# Tuning a helical minibinder against a DUF1330 protein

How does a small helical protein hold a surface that is partly oily, partly acidic and partly exposed backbone? This site on a DUF1330 domain-containing protein has all three, and a binder must repay the cost of stripping water from any polar group it covers.

The target sequence: MTAYALAHVRSVELCADIVEYLERIQGTMDPFGGRFAFHGGEKEVVEGAWTGDLILIEFPTLDAVHSWWTSPEYRAIKNLRTDHMAADIVVFDTLPADYNVGATAAKLAKLL

The starting binder, a 91-residue miniprotein: GALSEQTLKVILSMFMSQFQSLLRLQASGDGGREVTSSEFGEFERRLWEFVRKHFDSPAARSITERKLRKYRRRVRRRNRRVRAARARANQ

Computed backbone of the complex, before any changes:
């Protein structure tokens, strides 16, 4: 199913290496069908507080995300980012189209 | 070669996000403080120094000006909300 890589960027030292990374990253994702879903957009905080930036990358499958992450092409540029950025990154699959939150709520009510 | 428009937009977002985090401007409601003219001026100066160093085109200047104009309006709106909340708390 459609999968994502989500990054919460806590801080970054903006420099030439980060510029190079941003210019090269799409090329590393293209063989795996990766595309940015959120990158450089505005965020509105509707509840609580948020610090840092958010990046969301969409892939056709979770296997594609893992293949990209471990690819020689991505690994060749990864340190351009990691040398200058503090971030937490997770990858995850999506729910099927027929997911029903009501069924989940009923299951949770039985456990209370 | 010329840096892509998308790369510039991401860089500008990173500048704005760092500024917001430093000043805790990303809280909902009136949980922060006003941004001073001096603080915003210094932010703009640093951003323009970076853009001029790494992005050398009229298109990059135009994109940067539009993004800063929108961001400045957002900061001003937030400052008004903070002021109004303080005025109500002092009644």
């Amino acid at each position: 199913m459609t999968a994502y890589a989500l990054a919460h960027v806590r801080s970054v030292e903006l420099c030439a290496d980060i510029v190079e990374y941003l210019e090269r990253i799409q090329g590393t994702m293209d063989p795996f069908g990766g595309r940015f879903a959120f990158h450089g957009g505005e965020k509105e905080v509707v509840e609580g507080a948020w610090t840092g930036d958010l990046i969301l990358i969409e892939f056709p499958t979770l296997d594609a995300v893992h293949s990209w992450w471990t690819s020689p092409e991505y690994r060749a540029i990864k340190n351009l980012r990691t040398d200058h950025m503090a971030a937490d990154i997770v990858v995850f699959d999506t729910l099927p189209a027929d997911y029903n939150v009501g069924a989940t709520a009923a299951k949770l009510a039985k456990l209370l | 070669g010329a840096l892509s428009e998308q790369t510039l937009k991401v860089i500008l977002s990173m500048f704005m996000s760092q500024f917001q985090s430093l000043l805790r401007l990303q809280a909902s409601g009136d949980g922060g403080r006003e941004v001073t003219s001096s603080e915003f001026g210094e932010f703009e100066r640093r951003l323009w120094e970076f853009v001029r160093k790494h992005f050398d085109s009229p298109a990059a200047r135009s994109i940067t000006e539009r993004k800063l104009r929108k961001y400045r309006r957002r900061v001003r709106r937030r400052n008004r909300r903070v002021r109004a909340a303080r005025a109500r708390a002092n009644q």

Every structure and binding effect here is a prediction, however plausible, and none is measured. Each mutant is compared with the parent, the best design so far, and its substitutions are all in the binder.

## V10L+S28E+F50L

Can three contacting residues change at once? V10 packs on target L22 and H39, S28 hydrogen-bonds to target G48's backbone, and F50 lies against target L14, C15 and V19. The mutant ranks far lower. It has no reliable pose, and no single substitution can be blamed.

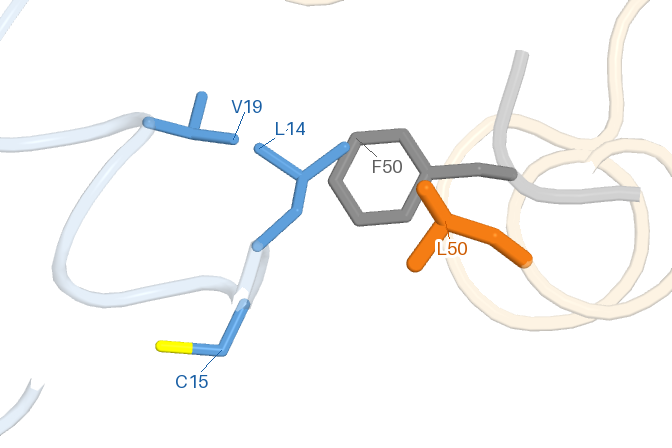
F50L beside target L14, C15 and V19, with the old side chain gray, the new one orange and target residues blue. Here and below, any dashes link polar atoms that lie close in one sampled model; only those that persist from model to model count as bonds in the text.

## Q26M

What if loop residue Q26, which only grazes target K43, V45, W50 and G52, becomes methionine? Predicted binding is greatly reduced. The model cannot place the mutant confidently, which such faint contacts do not explain.

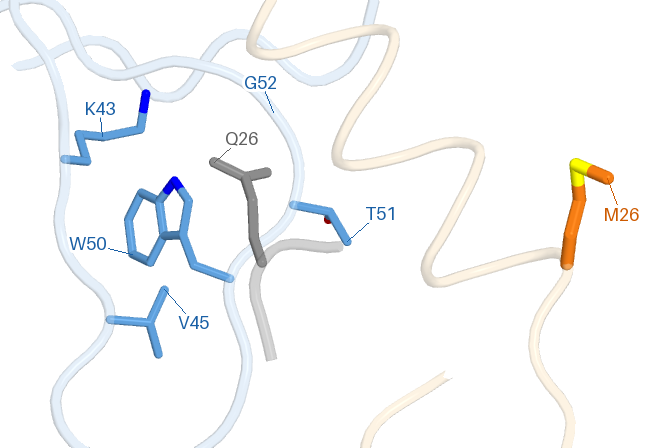
Q26M laid onto the parent's pose, near target K43, V45, W50 and G52.

## S21D

Does aspartate suit helix 1 in place of S21, which hydrogen-bonds to target G52's backbone? The mutant ranks higher and becomes the parent. D21 keeps that bond and packs on target T51, while binder S17 gains a hydrogen bond to target D53. A closer fit along this loop probably helps.

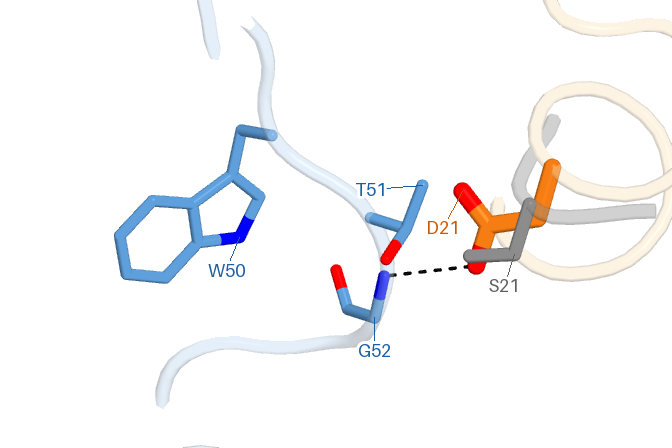
S21D with target W50, T51 and G52.

## F15W+Q26V+F50M

How does a new set of nonpolar side chains fare? F15 touches target L14, Q26 has no lasting contact, and F50 covers target L14, C15 and V19. The combination is predicted to destabilize the complex severely. No dependable pose emerges to show why.

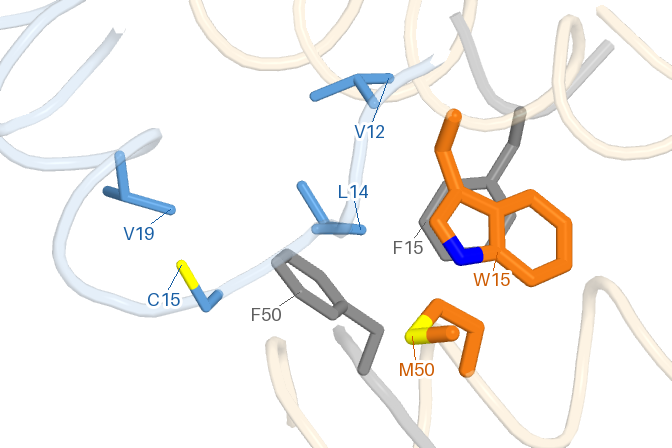
F50M and F15W with target V12, L14, C15 and V19.

## Q18M+D21E+R74Q

What happens when three polar contacts are altered? Q18 and D21 hydrogen-bond to the backbone of target V12 and G52 respectively, and R74 forms a salt bridge with target E42. A far weaker binder is expected. Its placement is uncertain, though methionine cannot replace the amide's hydrogen bond, nor glutamine the arginine's charge.

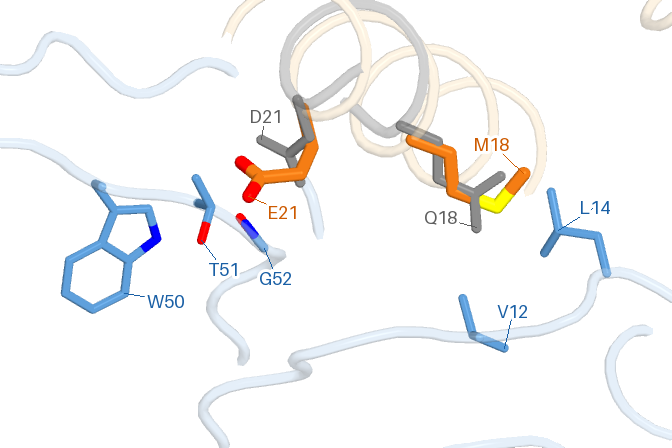
D21E and Q18M laid onto the parent's pose, near target V12, T51 and G52.

## F50M

Can methionine alone stand in for F50 against target L14, C15 and V19? This mutant ranks far lower. M50 makes no consistent target contact, suggesting that a flexible chain cannot replace the broad, rigid ring.

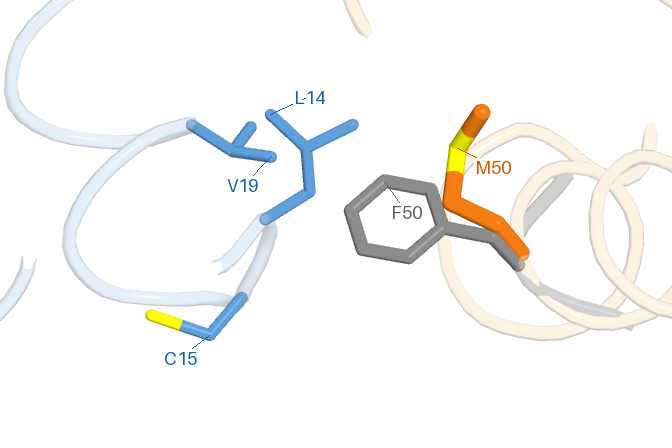
F50M with target L14, C15 and V19.

## Q18E+D21T+R74H

Do other polar residues serve where Q18, D21 and R74 meet target V12, G52 and E42? Predicted binding is sharply reduced. E18 and T21 retain the backbone bonds, and E18 touches target S11, but contact with target T51 and E42 disappears. Binder S17 also shifts its hydrogen bond from target D53 to G52. The lost salt bridge or the new charge at 18 may contribute.

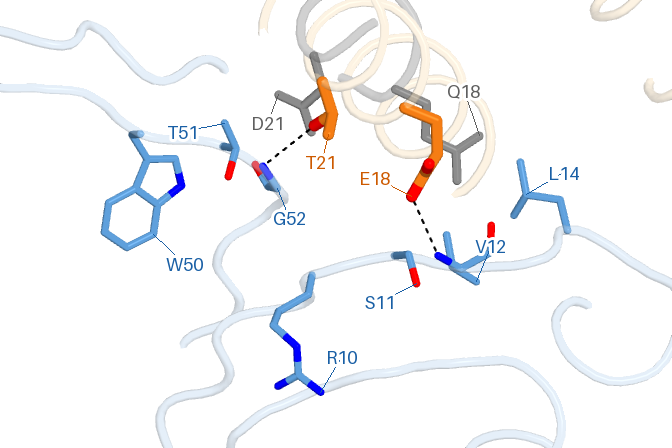
D21T and Q18E with target S11, V12, T51 and G52.

## Q18V

What does valine do in place of Q18, which hydrogen-bonds to target V12's backbone? It is predicted to destabilize the complex greatly. No convincing pose remains, plausibly because valine is short and its side chain cannot hydrogen-bond.

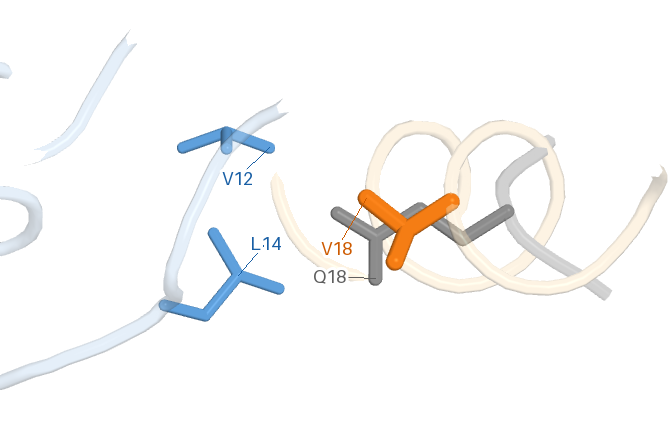
Q18V with target V12 and L14.

## I11M

How does a longer chain compare with I11, which rests on target L22 from helix 1? The mutant ranks lower. Yet M11 reaches target L14, I18 and V19 as well as L22, and binder Q18 now touches target L14. The contacts do not explain the loss, though ordering a flexible methionine may carry a cost.

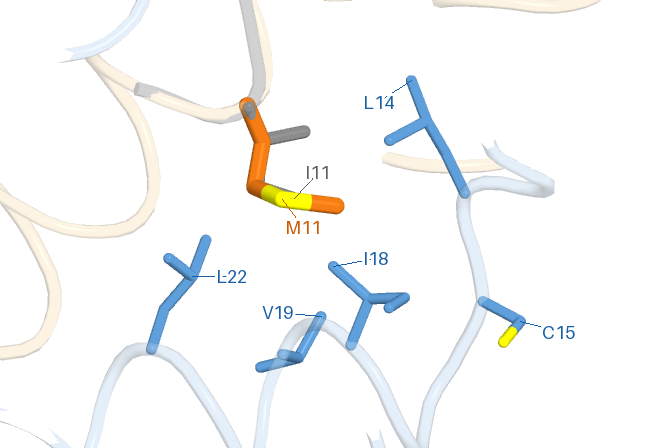
I11M among target L14, I18, V19 and L22.

## Q20N+A27V+R74K

What comes of three conservative substitutions? Q20 and A27 have no stable target contact, while R74 pairs with target E42. Predicted binding is improved, and all three are carried forward. N20 still makes no steady contact, V27 touches target A49, and K74 both packs and pairs with E42. Binder Q26 gains packing and a backbone-to-backbone hydrogen bond with target W50, and binder S28 packs on target V45, although binder S17 loses its bond to target D53. Better seating of the loop may help, but the credit cannot be divided.

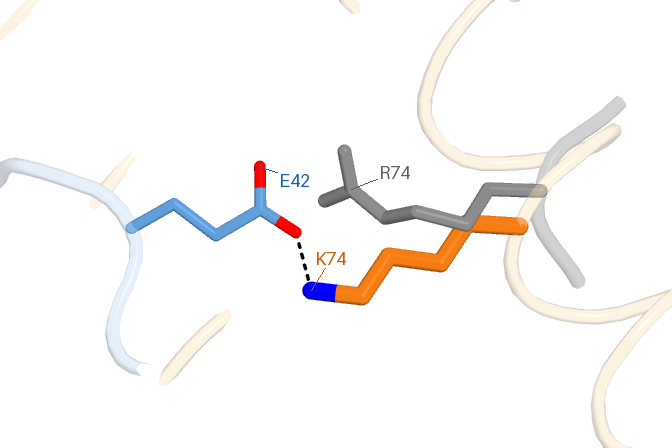
R74K with target E42.

## F50Y

Is there room for a hydroxyl on F50, the helix 2 ring against target L14, C15 and V19? The mutant is expected to be a much weaker binder. Of those contacts, Y50 keeps only L14, and binder H54 loses target A16. The hydroxyl probably suits this nonpolar patch poorly and displaces the helix.

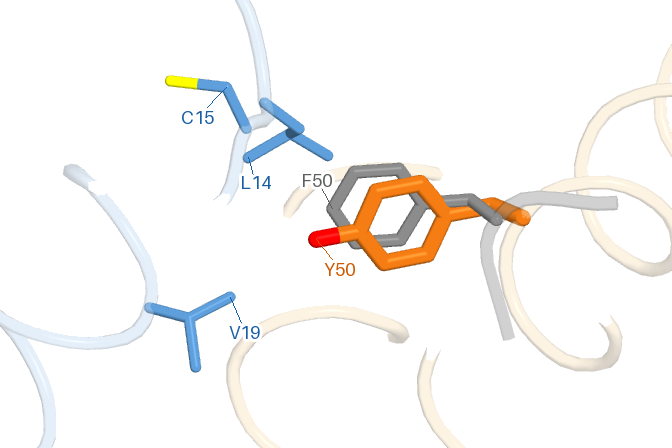
F50Y with target L14, C15 and V19.

## S4R

What if S4, which just brushes target E23 from the start of helix 1, becomes arginine? The substitution is predicted to stabilize the complex and joins the parent. R4 packs on E23 and forms a salt bridge, which likely outweighs binder V27's lost contact with target A49.

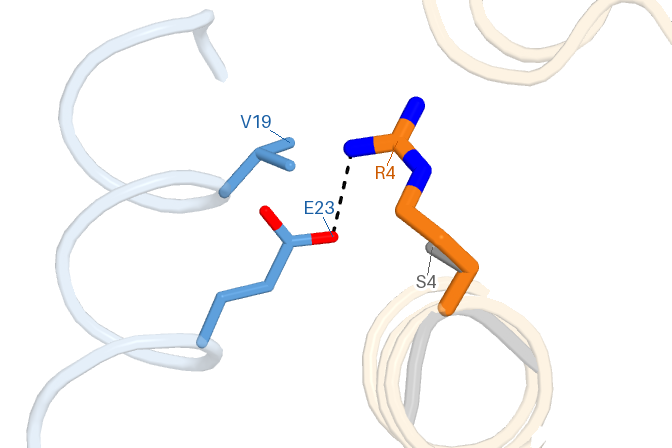
S4R near target V19 and E23.

## L3I

Does branching matter at L3, which leans on target E23? Predicted binding is essentially unchanged, so the parent keeps leucine. I3 makes the same contact, suggesting that either shape fits.

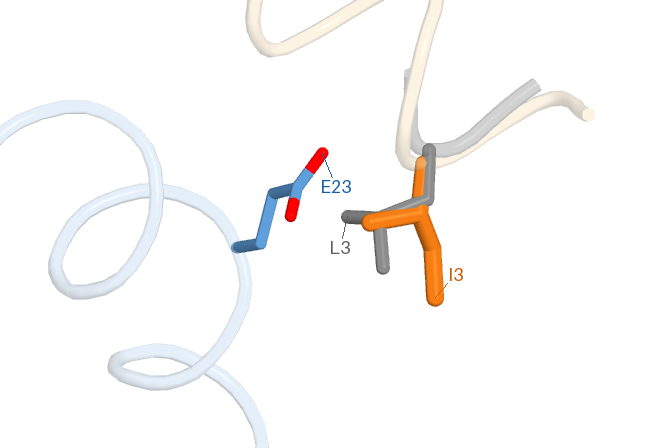
L3I with target E23.

## R4Q

Can neutral glutamine replace R4, which packs and pairs with target E23? A weaker binder is expected. Q4 scarcely reaches E23, much like the original serine, supporting a role for arginine's length and charge.

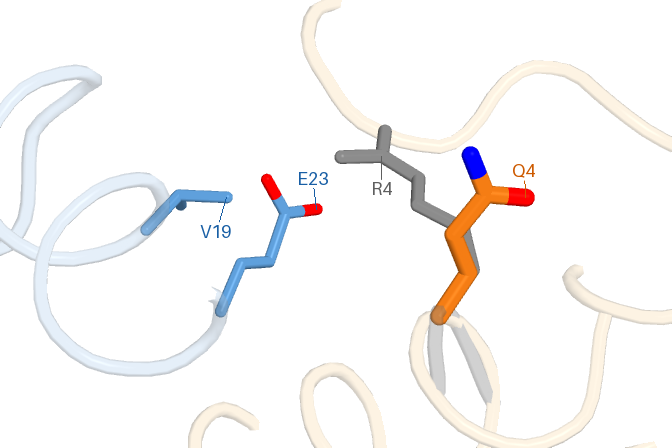
R4Q near target V19 and E23.

## Q26M+F50L+F55L

What if three contacts become aliphatic? Q26 holds target W50, F50 meets target L14, C15 and V19, and F55 also touches V19. The mutant ranks far below the parent. Its pose is unresolved. Q26M alone was costly in an earlier parent, so the missing rings need not be the whole cause.

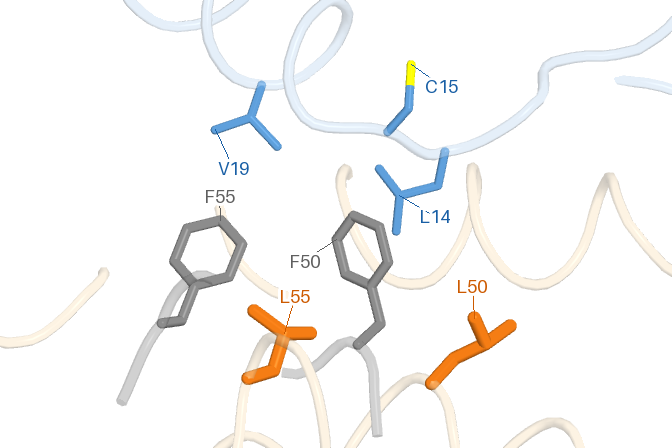
F50L and F55L with target L14, C15 and V19.

## R4K+S13G+F50M

How do lysine, glycine and methionine fare together? R4 pairs with target E23, S13 hydrogen-bonds to target G40's backbone, and F50 sits on target L14, C15 and V19. Predicted binding is heavily reduced. K4 preserves the salt bridge, but G13 hardly touches G40 and M50 again loses contact. F50M may suffice to explain this, given its earlier effect alone.

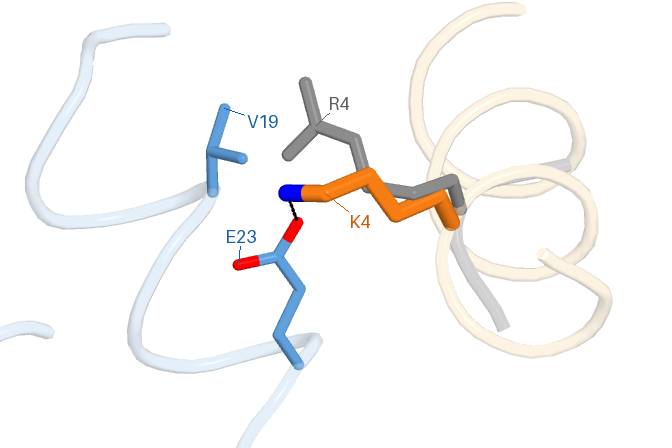
R4K near target V19 and E23.

## S13R+M14R+K74L

Can positive charge move from helix 3 to helix 1? S13 bonds to target G40's backbone, M14 packs on target V12 and L14, and K74 pairs with target E42. The mutant ranks about level, and the parent stays. R13 hydrogen-bonds to the backbone of target H39 and G40, while R14 packs on target L14 and I55 and bonds to H39. L74 only skims E42, so gains may offset the lost salt bridge.

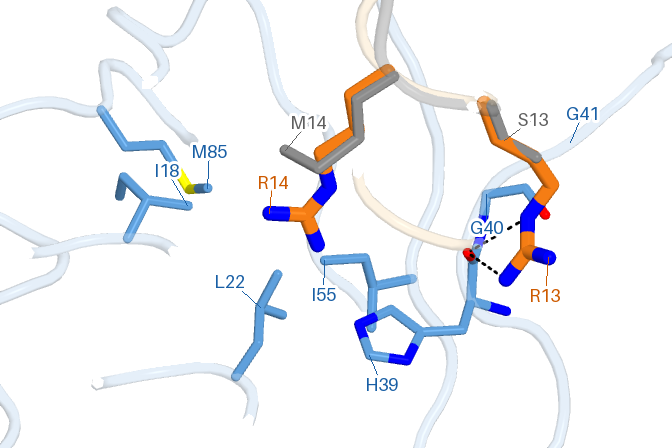
M14R and S13R with target H39, G40, G41 and I55.

## F15Y+H54M+F55W

What about the residues around binder F50? F15, H54 and F55 touch target L14, A16 and V19 respectively. Replacing them is predicted to destabilize the complex. All those contacts persist and M54 adds V19, so the contacts leave the decline unexplained.

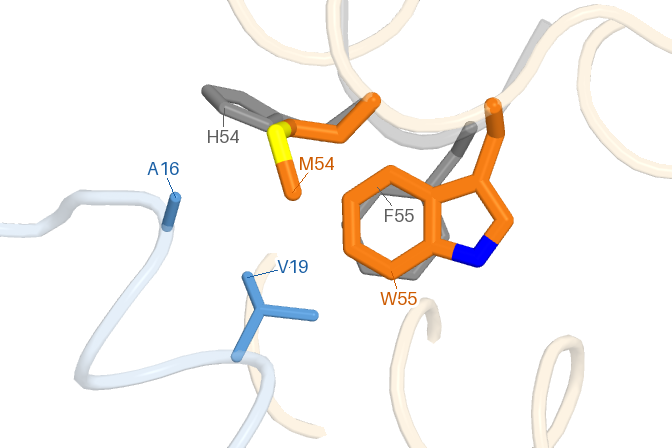
H54M and F55W with target A16 and V19.

## D21Y

Can an aromatic ring replace D21, which packs on target T51 and bonds to target G52's backbone? Predicted binding is about the same, and aspartate is retained. Y21 loses that bond but packs on target G52 and D53. Binder S17 and Q26 gain hydrogen bonds to target K43, and Q26 another to G52's backbone, perhaps compensating.

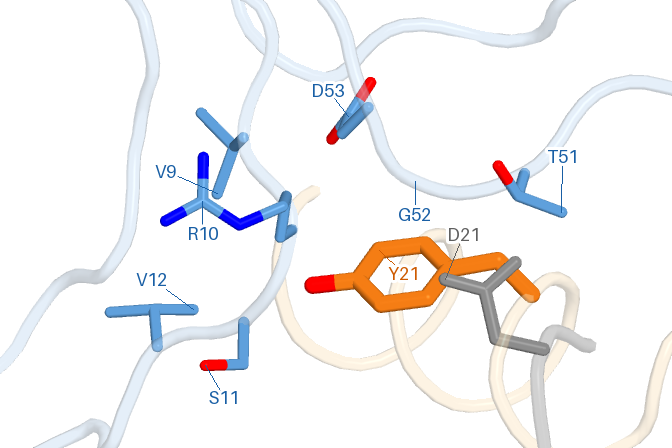
D21Y with target T51, G52 and D53.

## The resulting design

The best design overall carries S4R+Q20N+S21D+A27V+R74K. It ranks far higher than the start and has a confidently predicted interface.

Its sequence: GALREQTLKVILSMFMSQFNDLLRLQVSGDGGREVTSSEFGEFERRLWEFVRKHFDSPAARSITERKLRKYRRKVRRRNRRVRAARARANQ

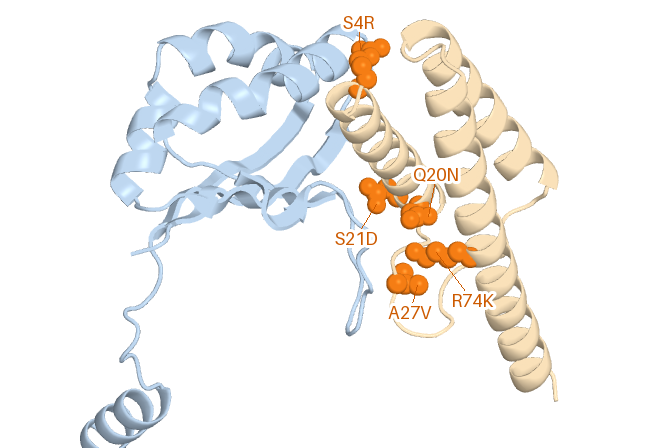
The final complex, with the target pale blue, the binder pale orange and side chains that differ from the start as orange spheres.

## What does this target want from a binder?

The predictions favor phenylalanine at binder position 50, against target L14, C15 and V19; methionine and tyrosine are each very costly there. Binder V10, I11, M14, F15, H54 and F55 supply the surrounding packing. Isoleucine is preferred to methionine at 11, so touching more residues is no guarantee of improvement.

Along the target's exposed backbone, the predictions favor glutamine over valine at binder position 18, facing target V12, and glutamine over methionine at 26, beside target W50. Binder S13 and S28 add hydrogen bonds to target G40 and G48. Position 21 accepts aspartate or tyrosine, with aspartate preferred to the original serine.

At the acidic edges, they favor a long, positive side chain at binder position 4 for target E23. Lysine at 74 pairs with target E42, though its individual value is unsettled. The main things to avoid are disturbing the ring at 50 and putting nonpolar side chains in place of the glutamines at 18 and 26.